Editing a minibinder against a VbhA domain antitoxin

The target, an antitoxin VbhA domain-containing protein from Corynebacterium: MTIDFSSIKGLEQWVSVFPEQFEPLSQPQRRLLANALANGAHEGWEPTEAEVQLLADQVAGSRPQLTMDELMVLY

The starting binder, 92 residues long: SDDDEKSSRLFRMLALYFQIAISKLPGINSKDKKEIKKRLKEMANTKDEKKRKERIIKLIDLLKEVMEENDDEDDRKALDNIKDILRKILAQ

Here is the predicted structure of the unmutated complex.
Amino acid sequence: MTIDFSSIKGLEQWVSVFPEQFEPLSQPQRRLLANALANGAHEGWEPTEAEVQLLADQVAGSRPQLTMDELMVLY
Amino acid sequence: SDDDEKSSRLFRMLALYFQIAISKLPGINSKDKKEIKKRLKEMANTKDEKKRKERIIKLIDLLKEVMEENDDEDDRKALDNIKDILRKILAQ
Repeated sequence: MTIDFSSIKGLEQWVSVFPEQFEPLSQPQRRLLANALANGAHEGWEPTEAEVQLLADQVAGSRPQLTMDELMVLY
Repeated sequence: SDDDEKSSRLFRMLALYFQIAISKLPGINSKDKKEIKKRLKEMANTKDEKKRKERIIKLIDLLKEVMEENDDEDDRKALDNIKDILRKILAQ
């Protein structure tokens, strides 16, 4: 399934695309993640579920610090 | 090429990840947050490797200045983590 991420409008649509990543977040946290995803998507970024999960973990505060090794696993 | 695609995704992800980190730091004023976020976006959108490295160096300097202005240890640790990752990228 191909998603046109640049056409996604607002928090509810982002939640529907990545429901597992948004579910544990509070409403302010959901807005923060959705804003970040929208910023990337407007620049042509097509996020993978793994990338969204990493951002969601950061938003939730369940990840104390980002390491180079964690980044290299994704890329 | 694959290497160009991976670099583009890496820097875009870094910029978004660090933008979120900056947004969560209560001790950093909105002017500094806005400037850091602007510099992160410039880094992600720069295709030329030499110019991107120059922008990363300047961003590291800005982060050091913001760290020196702040007394919140958690804020300073978060900024230091960003700075350390950027330094490691420059070393590659």

The site was a largely hydrophobic face of the target, running from L32 and A36 past W45, L55 and V59 to L66, M68, L71 and Y75, with polar E43, E51 and Q58 among them. The binder laid helix 1 along it, with further contacts from helices 2 and 4. All structures and changes in binding here were computed, not measured.

1. The first trial changed binder I to A at position 20 and A to D at position 21, both in helix 1. I20 had packed against target L32, A36, L55, Q58 and V59, while A21 only grazed Q58. The pair ranked worse than the start. D21 hydrogen-bonded to Q58, but A20 hardly reached the target, and binder K24 lost its bond to the V59 backbone. The new polar contact probably could not repay the lost hydrophobic packing.

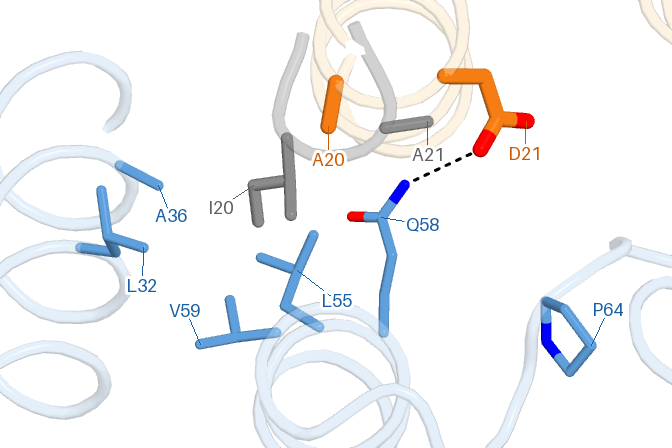
I to A at position 20 and A to D at position 21 near target L32, L55, Q58 and V59, with old side chains gray, new ones orange and target residues blue. The close-ups each come from a single predicted structure, whose polar contacts are dashed; the text counts only contacts that most of the models share.

2. Next came K to I at position 24 and, in helix 4, I to V at position 85. K24 had hydrogen-bonded to the backbone of target Q58 and V59, and I85 had rested on target L66. The edits were predicted to be harmless. I24 merely brushed target L32 and V85 made no lasting contact, so the old interactions seemed dispensable.

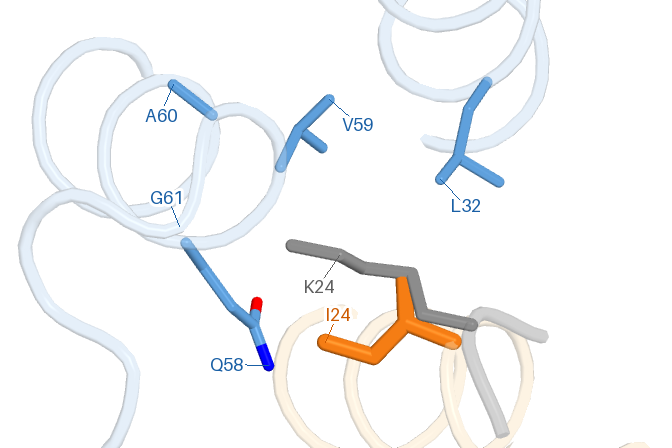
K to I at position 24, near target L32, Q58 and V59.

3. This trial combined Y to F at position 17, I to Y at position 20 and K to L at position 88. Y17 had packed on target L54, L55, Q58 and L66, I20 in the patch around A36, and K88 on M68. The design scored below the current lead. L88 stayed on M68, but F17 lost L54, Y20 reached only Q58 and V59, and binder K24 lost its hydrogen bonds. Tyrosine may have been too bulky for isoleucine's niche.

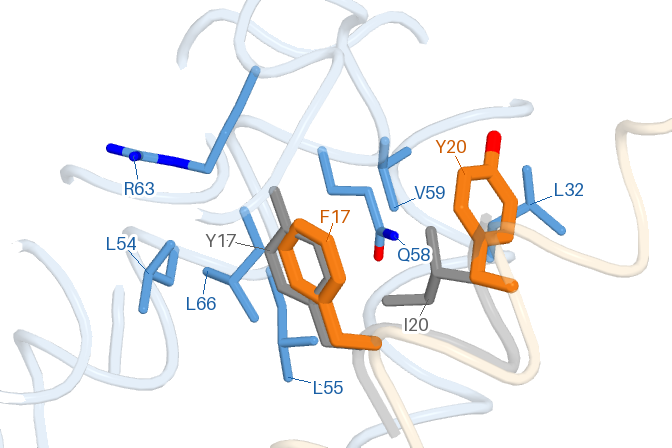
Y to F at position 17 and I to Y at position 20, with target L32, L54, L55, Q58, V59 and L66.

4. Helix 1 received L to F at position 14 and L to I at position 16. L14 had touched target L71, and L16 had lain against A36, G40 and W45. The ranking barely moved. F14 kept L71, and I16 traded G40 for L55, suggesting that both spots accepted some variety in hydrophobic shape.

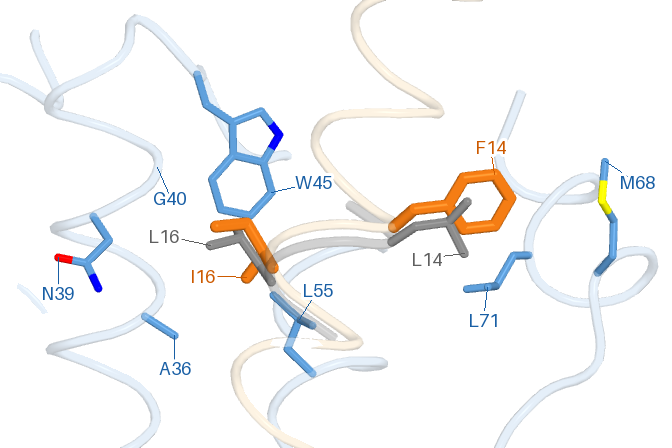
L to I at position 16 and L to F at position 14, with target A36, G40, W45, L55 and L71.

5. Here the edits were L to W at position 10, I to V at position 20 and N to K at position 45. L10 had packed on target L71 and Y75, I20 had spanned L32 to V59, and binder N45 in helix 2 had grazed target E43. Together they were predicted to be harmful. W10 added M68, M72 and a hydrogen bond to the L71 backbone, and K45 changed little. V20 lost L32, A36 and L55, plausibly the costly part, though no variant isolated it.

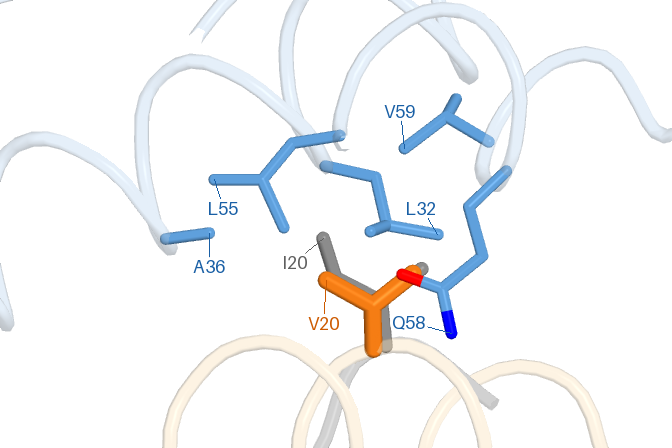
I to V at position 20, among target L32, A36, L55, Q58 and V59.

6. Y to F at position 17 was paired with I to E at position 20. Both old residues had packed on target L55 and Q58, and the Y17 backbone had also hydrogen-bonded to Q58. The result ranked worse. F17 kept its packing and added target R63 but lost that bond, while E20 held only Q58 and V59. A carboxylate was likely a poor match for this greasy patch.

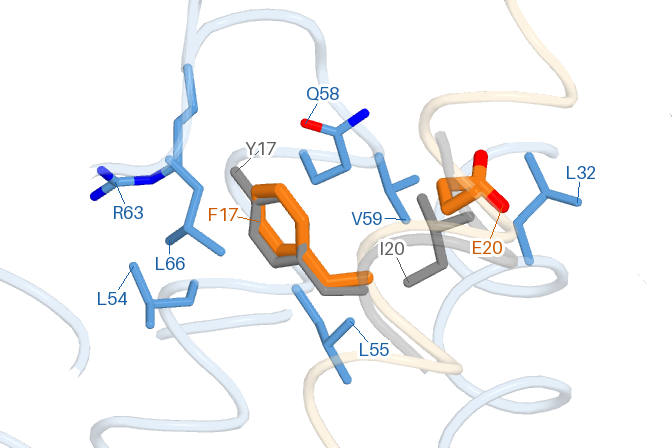
Y to F at position 17 and I to E at position 20, with target L54, L55, Q58, V59 and R63.

7. The binder took N to R at position 45 and Q to L at position 92, its last residue. The old side chains had barely met target E43 and M68, respectively. It scored level with the current lead. L92 remained marginal, and R45 formed a salt bridge with E43, perhaps worth little because water competes for exposed charges.

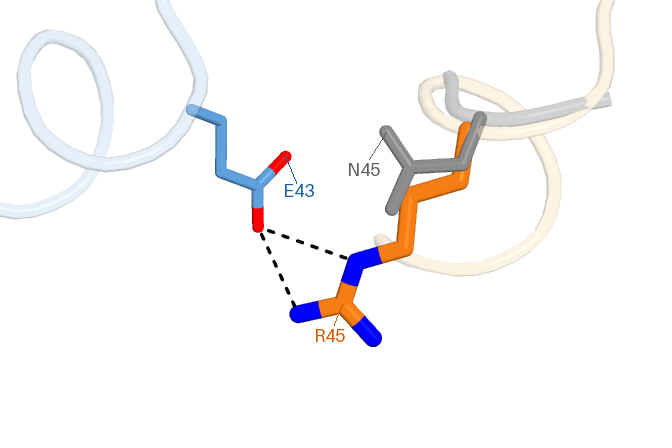
N to R at binder position 45, beside target E43.

8. This trial made M to Y at position 13 and I to F at position 20. M13 had nestled among target E51, L54, L55 and Y75, and I20 between L32 and V59. The design ranked far worse. The prediction could not place the binder reliably, so no new contacts could be read. The rigid rings may have been too large for these closely packed spots.

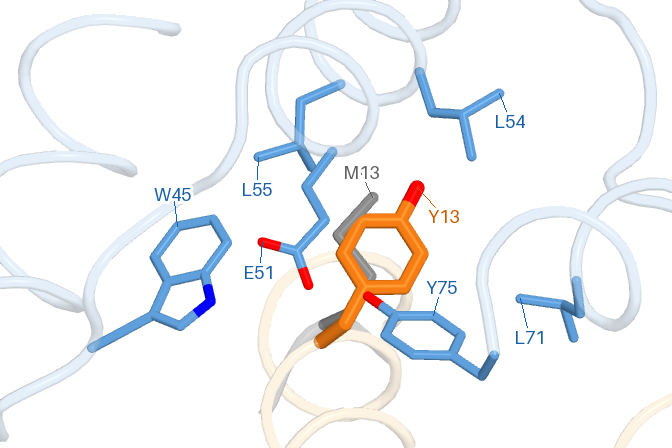
M to Y at position 13, with target E51, L54, L55 and Y75.

9. K to R at position 41 came with K to L at position 88. K41 had formed a salt bridge with target E43, and K88 had leaned on target M68. The pair was predicted to be harmless. R41 scarcely touched E43 and L88 still met M68, which suggested that the bridge contributed little.

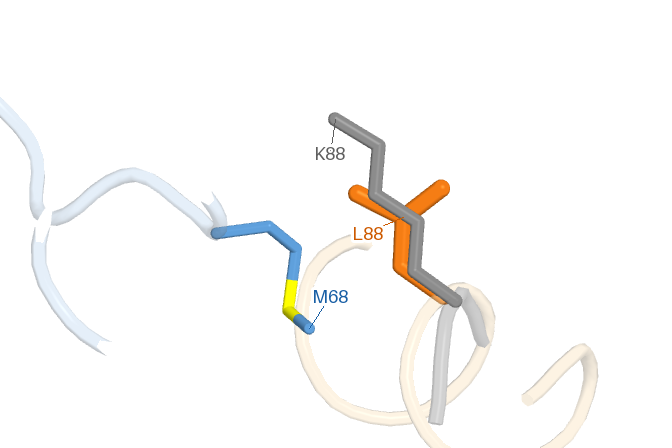
K to L at position 88, beside target M68.

10. The edits were R to E at position 12 and Y to H at position 17. R12 had lain on target W45, and Y17 against L54, L55, Q58 and L66. This version scored below the current lead. E12 stayed on W45, and H17 gained a hydrogen bond to Q58 but lost L54. A smaller, more polar ring among leucines, or a negative charge near target E43, could have been responsible.

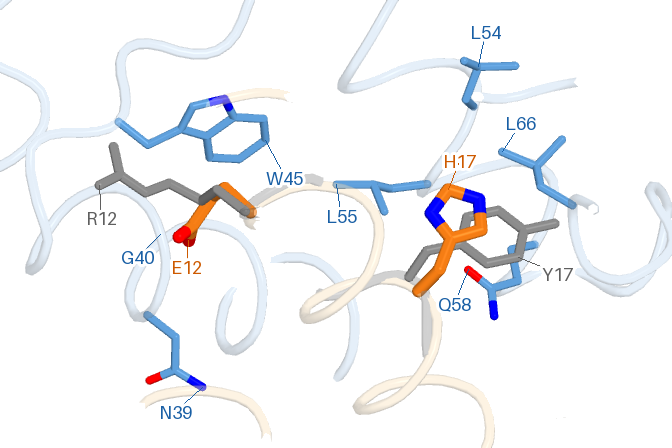
Y to H at position 17 and R to E at position 12, with target W45, L54, L55, Q58 and L66.

11. Helix 4 received K to H at position 77 and N to I at position 81. K77 had had no stable contact, while N81 had touched target Q65 and hydrogen-bonded to the L66 backbone. The design ranked about the same. Neither new residue held on to the target, so the bond from N81 appeared optional.

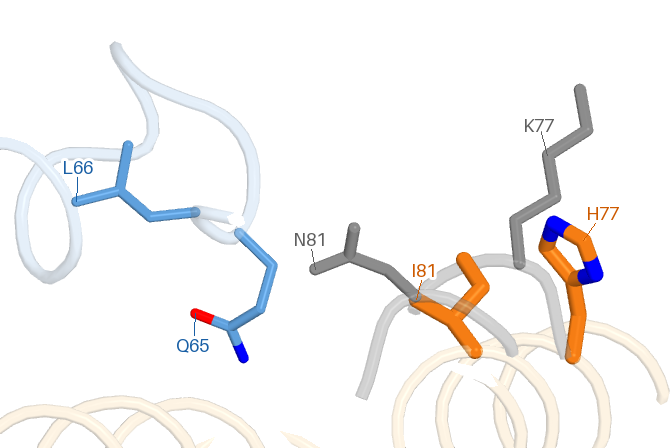
N to I at position 81 and K to H at position 77, near target Q65 and L66.

12. This trial tested L to E at position 14 and I to N at position 20. L14 had covered target L71, and I20 the patch around A36 and L55. The edits were predicted to be very harmful, and no trustworthy binding arrangement emerged. Polar groups facing these nonpolar surfaces would probably have given up water with little in return.

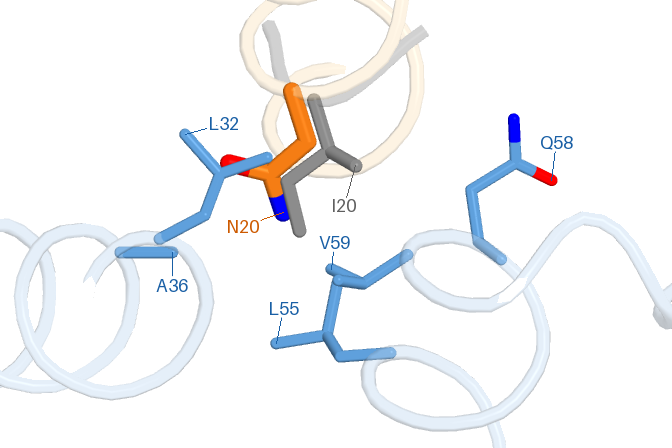
I to N at position 20, with target L32, A36, L55 and V59.

13. L to M at position 10 accompanied K to Q at position 88. L10 had sat on target L71 and Y75, and K88 on M68. The design ranked far better and became the current lead, carrying both edits forward. M10 packed only on Y75, Q88 kept M68, binder I85 shifted from target L66 to T67, and binder Q92 settled onto M68. These modest changes did not explain so large a gain, and neither edit was tested alone.

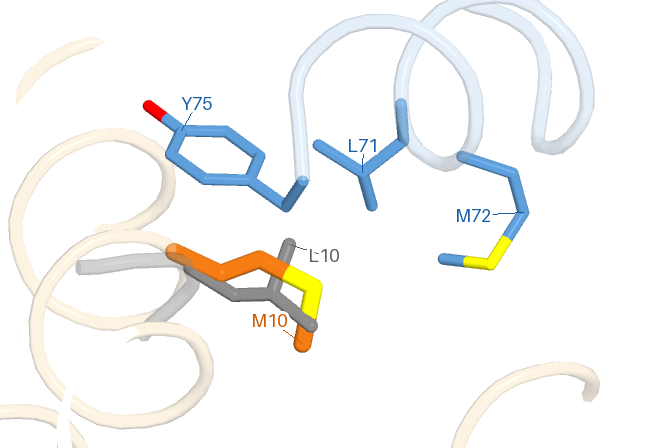
L to M at position 10, near target L71, M72 and Y75.

14. On that lead came R to M at position 12 and N to Q at position 81. R12 had been packing on target E43 and W45, and N81 on Q65. The pair scored above the current lead, and both edits were kept. M12 added target G40, as did binder L16, while Q81 stayed on Q65 and binder Y17 gained a hydrogen bond to target Q58. Methionine may have made a better nonpolar cover for G40 and W45.

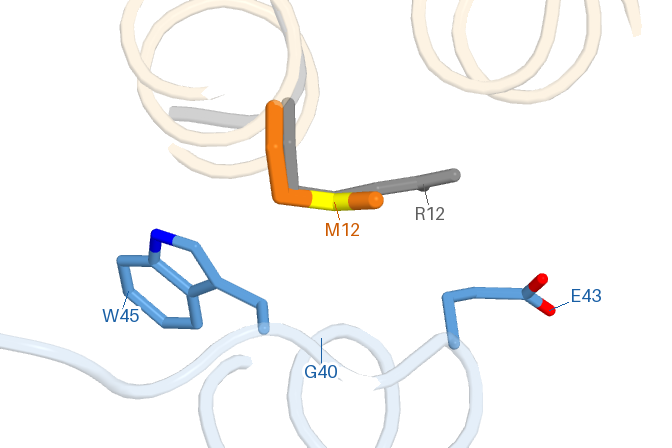
R to M at position 12, with target G40, E43 and W45.

15. The edits here were M to F at position 13, L to P at position 14 and Q to L at position 92. The old residues had touched target E51, L54 and Y75, target L71, and target M68, respectively. The design ranked far worse. F13 added L55, L66 and L74, and P14 and L92 kept their partners, but binder Y17 lost L54 and its new bond to Q58. Proline, lacking a backbone NH, likely strained helix 1, and the ring at 13 may have crowded its neighbours.

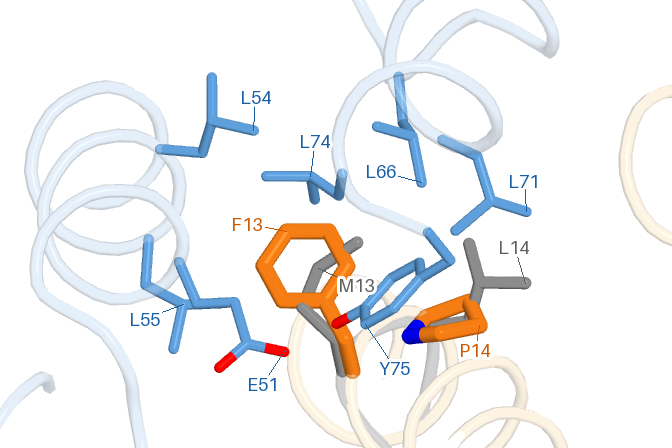
M to F at position 13 and L to P at position 14, with target L54, L55, L66, L71, L74 and Y75.

16. This trial made M to L at position 13, A to G at position 21 and K to L at position 24. M13 had contacted target E51, L54 and Y75, A21 had grazed Q58, and K24 had touched L32 while bonding to the Q58 and V59 backbone. The set was predicted to be helpful, and all three were kept. L13 added L55, G21 remained marginal, and L24 packed on L32 and V59. Snugger hydrophobic packing was a plausible cause, although the credit could not be divided.

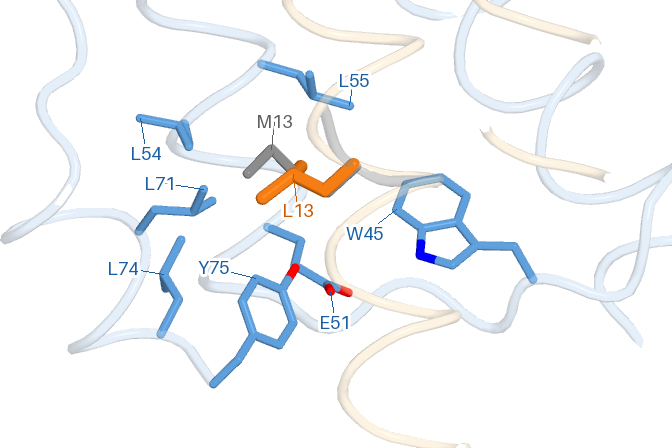
M to L at position 13, among target E51, L54, L55 and Y75.

That last design was the best overall and ranked far better than the start, with a confidently modelled interface: SDDDEKSSRMFMLLALYFQIGISLLPGINSKDKKEIKKRLKEMANTKDEKKRKERIIKLIDLLKEVMEENDDEDDRKALDQIKDILRQILAQ

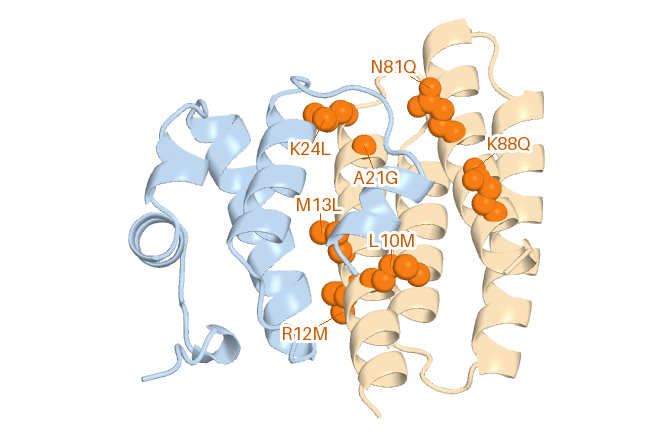
The final complex, with the target pale blue, the binder pale orange and side chains that differ from the start as orange spheres.

The predictions favored a binder whose helix 1 carried the interface with hydrophobic side chains of moderate size. They favored isoleucine at 20 against target A36, L55 and V59, tyrosine at 17 across L54, L55, Q58 and L66, and leucine or methionine at 13 between L54 and Y75. Every design that replaced I20 or Y17, or put a ring at 13, ranked worse, though always with other edits present. Nonpolar residues suited 14 against target L71 and 16 against A36 and W45.

The improved designs also carried methionine at 10 and 12, leucine at 24 and glutamine at 81 and 88, each introduced in combination. Salt bridges to target E43 made little predicted difference. The changes to avoid appeared to be polar or charged groups at 14 and 20, proline within helix 1, and any shrinking or enlarging of I20.